User: My 89-residue minibinder covers a patch of helices and loops on the Stage 0 sporulation protein A homolog from Bacillota, possibly just one domain of that protein.

The target is: MSKSILIVDDQKGVRRLLEELFRKEGFSVIAAVDGLEAIKKNIESNPDLILMDMKMPNMNGLEASEQILTNDKEKLIVMMTAYGEMEIVKEALEIGVKKCITKPFDIMELKDMVENLLVS

The starting binder is: MKKKKKKVSDELEKLFEELKDKIGDPYSDAYTNLELIKQYIKEKIKSGKPTKEEIKSLIEIFKDFVEDYVDDEEILFEKLEKIKKELEQ

A model of the two together, with the target as the first chain:
Amino acid sequence: MSKSILIVDDQKGVRRLLEELFRKEGFSVIAAVDGLEAIKKNIESNPDLILMDMKMPNMNGLEASEQILTNDKEKLIVMMTAYGEMEIVKEALEIGVKKCITKPFDIMELKDMVENLLVS
Amino acid sequence: MKKKKKKVSDELEKLFEELKDKIGDPYSDAYTNLELIKQYIKEKIKSGKPTKEEIKSLIEIFKDFVEDYVDDEEILFEKLEKIKKELEQ
């Protein structure tokens, strides 16, 4: 039974890239375009892991992660942040985000991180 | 053939550099996301000859990025179509 990943990013190109990357690895992939849709799809599909972009319109990744973790402290969230967002990284980890990774990241490193989190 | 693969890689690199110049700010979301897309595309081309289906996907990823960050630019899409044809050969 394959693990499922919810990919949250408002950029179509990045979203499509990540969908293709993880589907090729055998994951079931769900996509959301902002934090509001991420909350909705998390409830609907209960994904095993959420890969959450920080900067998005309407509701950013930190706001969405906080709401999700308030209702489910065990949800695995990996946040994708930009260089120079160290205060946001600290806040994300304090609310329970499992890991943060800074763009531009090594795509193989991201794959390995997600796989390790879902195996253990 | 290595010569054909190198030519396509050089054309893609020029296109990426052109986009970086248009974006300007290396700390912007557009710049960092372009670097992710560049990495993915270069790995797909490097690992072997991509299938026609893989080429279609790579072009669509790139077009989606252009639509997100850059006003619709006919010249950029013409360059992408040329690169698509070269990859499909």

What is that surface like?

Reply: The target offers nonpolar Val14, Leu17, Pro104, Phe105 and Ile107 alongside charged Lys12, Arg16, Glu20 and Lys103. The binder meets them mainly with its second and third helices. All structures and binding effects here are computed, and none is measured. Each mutant is compared with the current lead, initially your starting binder.

User: Glu60, in the binder's third helix, rests against target Arg16. Does Glu60Tyr make the binder stickier?

Reply: No, it is predicted to be about equally sticky. Tyrosine also lies against Arg16, so the negative charge seems dispensable.

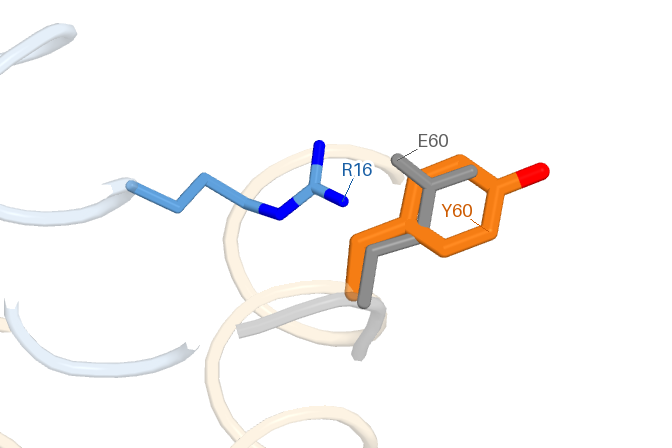
Glu60Tyr beside target Arg16, with the old side chain gray, the new one orange and target residues blue. Dashes in these pictures mark polar contacts in a single prediction; the discussion ignores those that don't recur across predictions.

User: Ser57, on the same helix, hydrogen-bonds to target Glu20. Does Ser57Asn help or hurt?

Reply: Neither, in the predictions. Asparagine keeps that bond and leans on Glu20, while binder Tyr40 loses its own hydrogen bond there, perhaps an even trade.

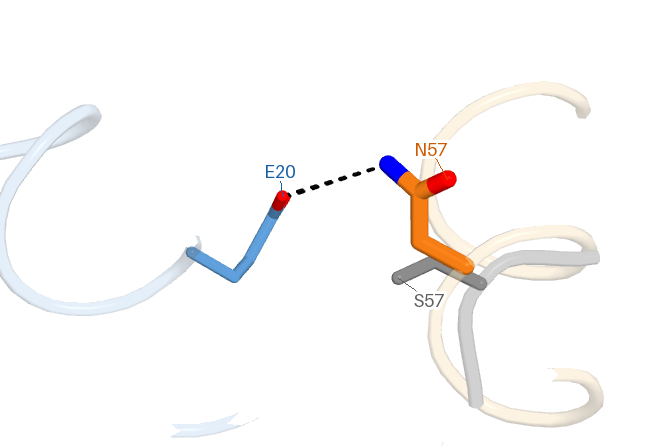
Ser57Asn with target Glu20.

User: Tyr40, in the binder's second helix, touches target Leu17, Glu20 and Ile107, besides that hydrogen bond. Would you expect Tyr40Val to help engagement?

Reply: No, it should hinder engagement. Valine keeps Leu17 and Ile107 but no longer reaches Glu20. It probably covers too little of the surface the ring spans.

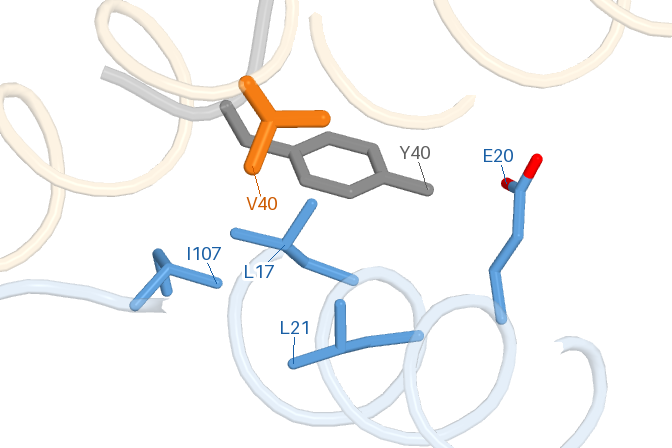
Tyr40Val among target Leu17, Glu20, Leu21 and Ile107.

User: Second-helix Glu35 sits against target Pro104. Does Glu35Gln make the binder stickier?

Reply: No, modelled stickiness is about the same. Glutamine has a similar shape and keeps the contact, which apparently needs no charge.

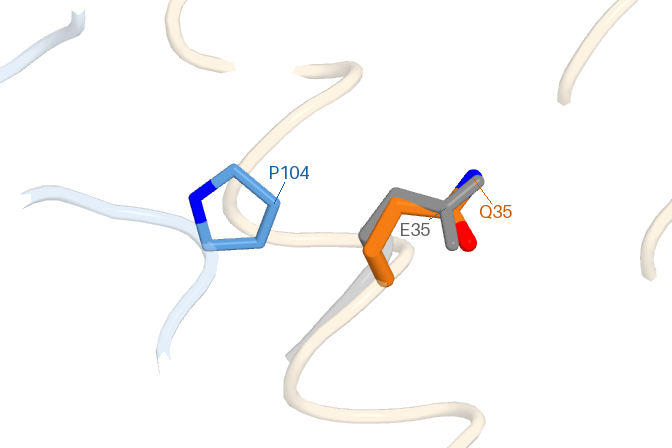
Glu35Gln next to target Pro104.

User: A turn along, Gln39 hydrogen-bonds to the target backbone at Phe105 and Ile107, and touches Asp106 and Ile107. Does Gln39Arg help or hurt?

Reply: Neither, as computed. Arginine instead lies against Pro104 and bonds to its backbone, which may make up for the lost contacts.

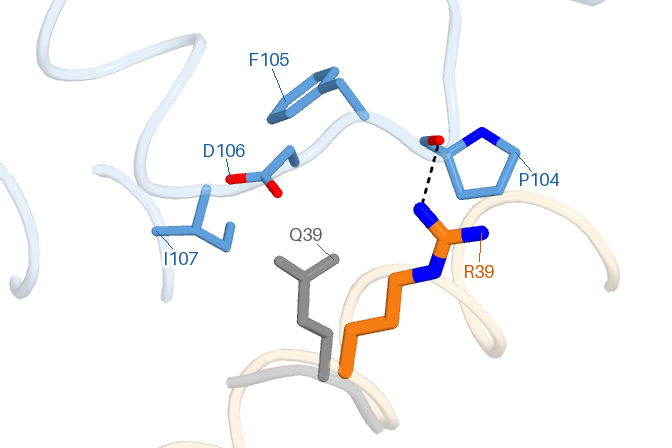
Gln39Arg with target Pro104, Phe105, Asp106 and Ile107.

User: Second-helix Asn33 touches target Val14 and hydrogen-bonds to Lys103. Would you expect Asn33Leu to help?

Reply: No, it should weaken engagement. Leucine contacts Gly13 and Val14 but cannot hydrogen-bond to Lys103, likely leaving that charged group without a polar partner.

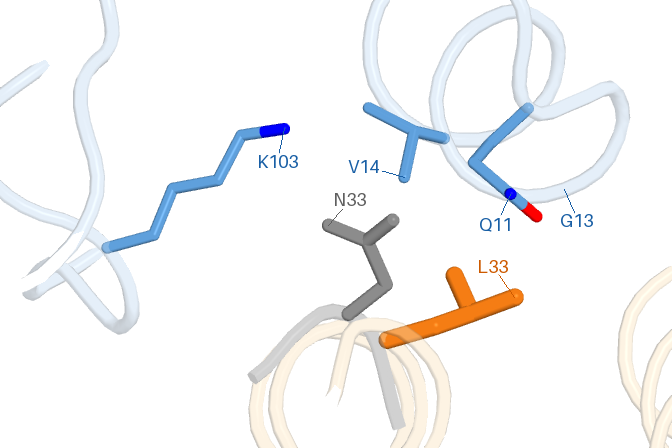
Asn33Leu near target Gln11, Gly13, Val14 and Lys103.

User: Asp29, earlier in that helix, only grazes target Lys55 and Ala82. Does Asp29Glu make the binder stickier?

Reply: No, predicted stickiness hardly moves. The longer acid approaches target Asp10 and Asp53, but any repulsion between these like charges seems to cost little.

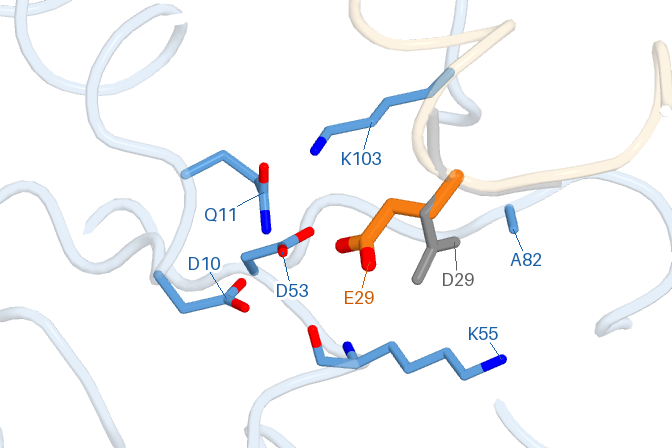
Asp29Glu near target Asp10, Asp53, Lys55 and Ala82.

User: Back to binder Ser57 and its hydrogen bond to target Glu20. Does Ser57Lys help or hurt?

Reply: Neither, by prediction. Lysine forms a salt bridge with Glu20, but binder Tyr40 loses contact with that glutamate. As with asparagine, one partner may simply displace another.

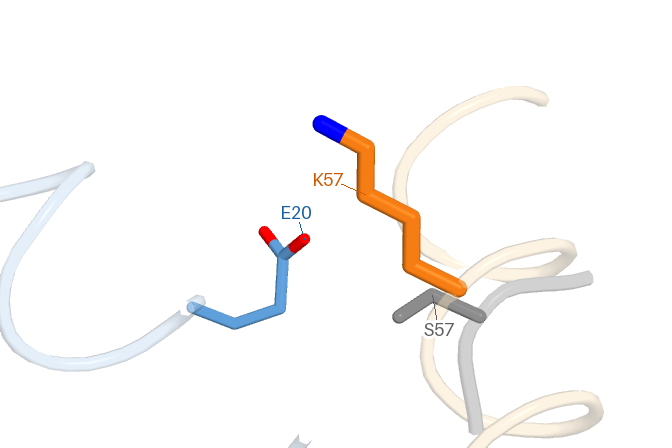
Ser57Lys facing target Glu20.

User: Leu36, in the second helix, nestles against target Lys103, Pro104 and Phe105. Would you expect Leu36Gly to help?

Reply: No, it should hinder engagement severely, and no reliable bound arrangement emerges. Glycine presumably leaves a nonpolar gap against that loop and may also loosen the helix.

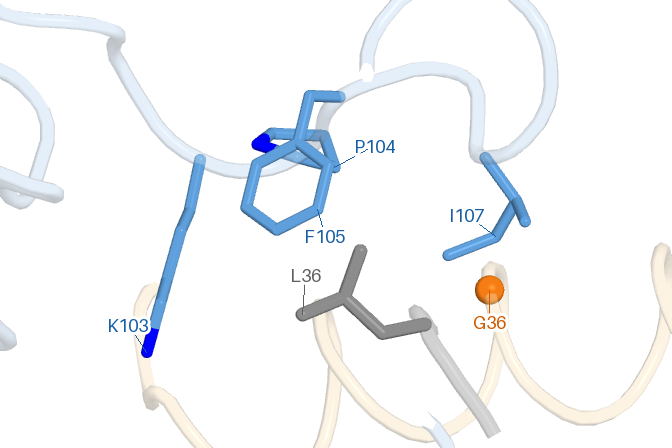
Leu36Gly by target Lys103, Pro104, Phe105 and Ile107.

User: Does Glu60His, at the binder position resting on target Arg16, make it stickier?

Reply: No, expect similar stickiness. Histidine keeps the contact, as tyrosine does, suggesting a tolerant position.

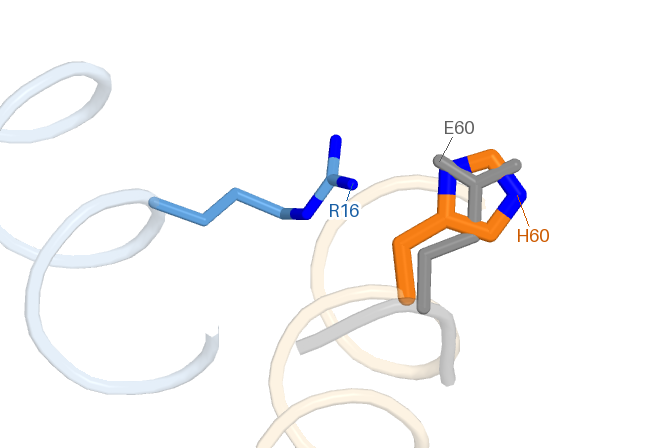
Glu60His alongside target Arg16.

User: Binder Leu36 touches target Lys103 as well as Pro104 and Phe105. Does Leu36Asp help or hurt?

Reply: It hurts the prediction badly, leaving the binder's placement uncertain. Despite the nearby lysine, this spot probably needs nonpolar bulk, and burying a charge is costly.

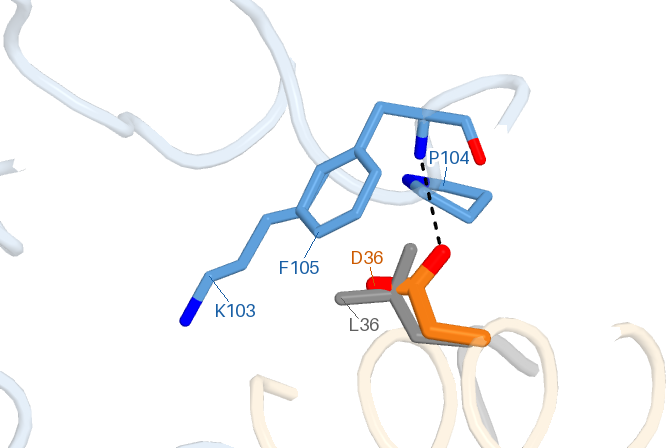
Leu36Asp with target Lys103, Pro104 and Phe105.

User: In the second helix, Glu35 meets target Pro104, and Ile37 lies over target Gly13 and Leu17. Would you expect Glu35His+Ile37Glu to help?

Reply: No, the pair should hinder engagement, and the modelled complex is too uncertain to read contacts from. An acid against nonpolar Leu17 is a plausible cause, but neither edit is tested alone.

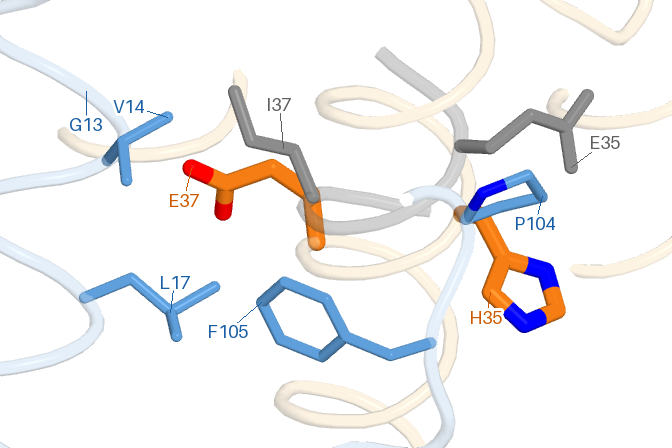
Glu35His+Ile37Glu, centered on target Gly13, Val14, Leu17, Pro104 and Phe105.

User: Does Leu36Arg+Glu60Ile make the binder stickier? The old residues touch the target's Lys103 to Phe105 loop and Arg16, respectively.

Reply: No, it is predicted to be far less sticky, with no dependable docking. Other substitutions point toward arginine failing to replace leucine's nonpolar fit, though this pair cannot separate the two effects.

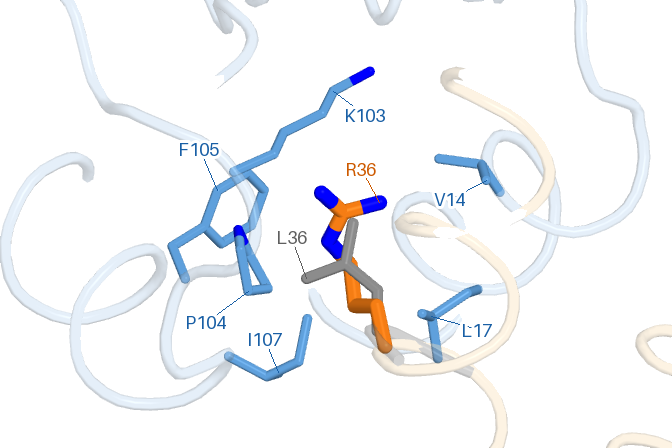
Leu36Arg near target Val14, Leu17, Lys103, Pro104, Phe105 and Ile107.

User: Binder Asn33 touches target Val14 and hydrogen-bonds to Lys103. Does Asn33Asp help or hurt?

Reply: It helps predicted binding, and this mutant becomes the current lead. Aspartate keeps Val14 and turns the hydrogen bond into a salt bridge. Taken with the leucine result, this suggests Lys103 prefers a polar, ideally negative, partner.

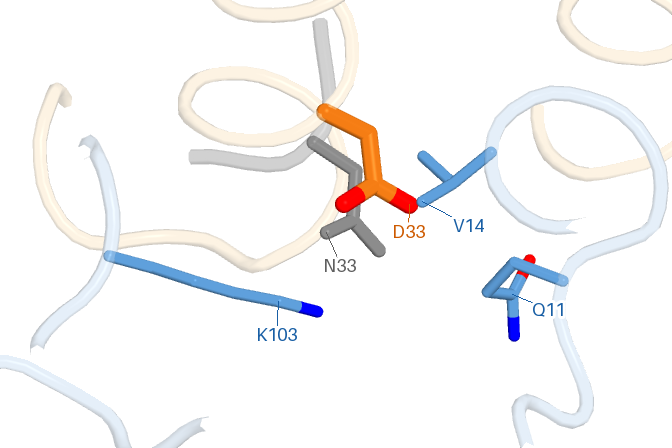
Asn33Asp with target Gln11, Val14 and Lys103.

User: Third-helix Asp64 touches target Lys12 and forms a salt bridge with Arg16. Would you expect Asp64Gly to help?

Reply: Yes, it should help, and it joins Asn33Asp in the current lead. Glycine only brushes Lys12, Gly13 and Arg16, while binder Ile37, Glu54 and Ser57 gain contact with target Gly13, Lys24 and Glu20, respectively. Removing the side chain may let the helices settle better, though the contacts don't clearly explain why that outweighs the lost bridge.

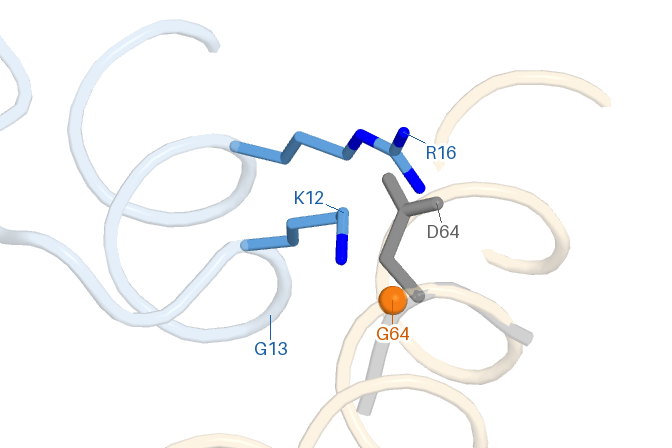
Asp64Gly opposite target Lys12, Gly13 and Arg16.

User: Binder Tyr40 now touches target Leu17, Glu20 and Leu21. Does Tyr40Val make this version stickier?

Reply: No, it is modelled as less sticky. Valine retains only Leu17. The tyrosine has no hydrogen bond to Glu20 in the current lead, so its size and reach probably matter most.

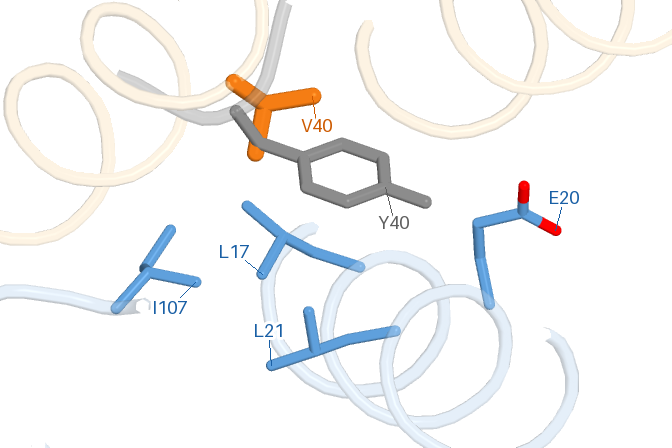
Tyr40Val with target Leu17, Glu20, Leu21 and Ile107.

User: Second-helix Thr32 lies against target Lys103 and Pro104, while Gln39 touches Ile107 and bonds to the target backbone there and at Phe105. Does Thr32Ile+Gln39Asn help or hurt?

Reply: It helps in the predictions, and both edits enter the current lead. Isoleucine keeps threonine's partners, while asparagine makes no lasting target contact. Elsewhere, binder Ile61 gains target Glu20, and binder Glu67 bridges to target Arg16. A more nonpolar surface against Pro104 could contribute, but neither edit can be credited alone.

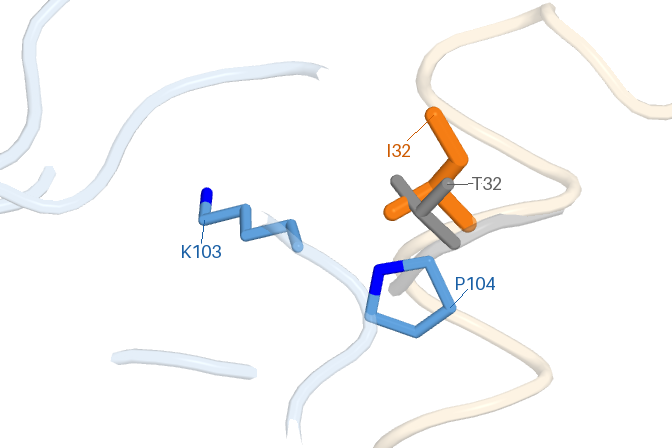
Thr32Ile against target Lys103 and Pro104.

User: Which design is best overall?

Reply: The one carrying Thr32Ile+Asn33Asp+Gln39Asn+Asp64Gly. Its predicted binding is far better than the starting binder's, and its interface is modelled with confidence.

Its sequence is: MKKKKKKVSDELEKLFEELKDKIGDPYSDAYIDLELIKNYIKEKIKSGKPTKEEIKSLIEIFKGFVEDYVDDEEILFEKLEKIKKELEQ

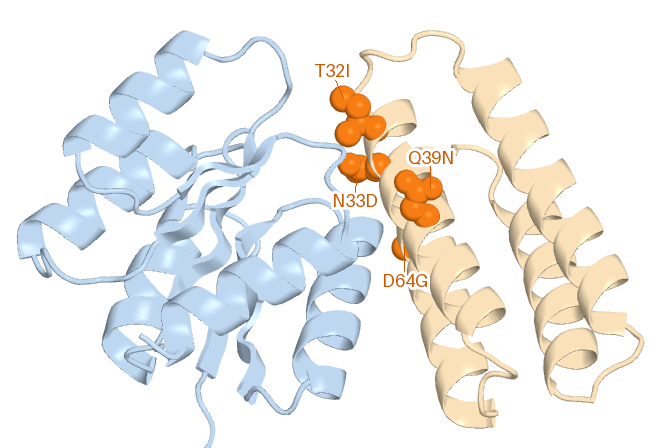
The final complex, with the target pale blue, the binder pale orange and side chains that differ from the start as orange spheres.

User: What does this target want from a binder?

Reply: The predictions favor a nonpolar center: binder Leu36 against target Lys103, Pro104 and Phe105, and a large side chain like Tyr40 spanning target Leu17, Glu20, Leu21 and Ile107. Binder Ile37 and Ile61 also cover target Leu17, and Ile32 lies against Pro104, though their individual contributions are not isolated.

Around that center, they favor aspartate at binder position 33 near target Lys103, although that salt bridge does not persist in the final model, and glycine over aspartate at 64. Binder positions 29, 35, 39, 57 and 60 tolerate the single substitutions tried, and adding a salt bridge at 57 brings no clear gain. The predictions argue against glycine or a charge at 36, shrinking 40 to valine, leucine at 33 and, less certainly, an acid at 37.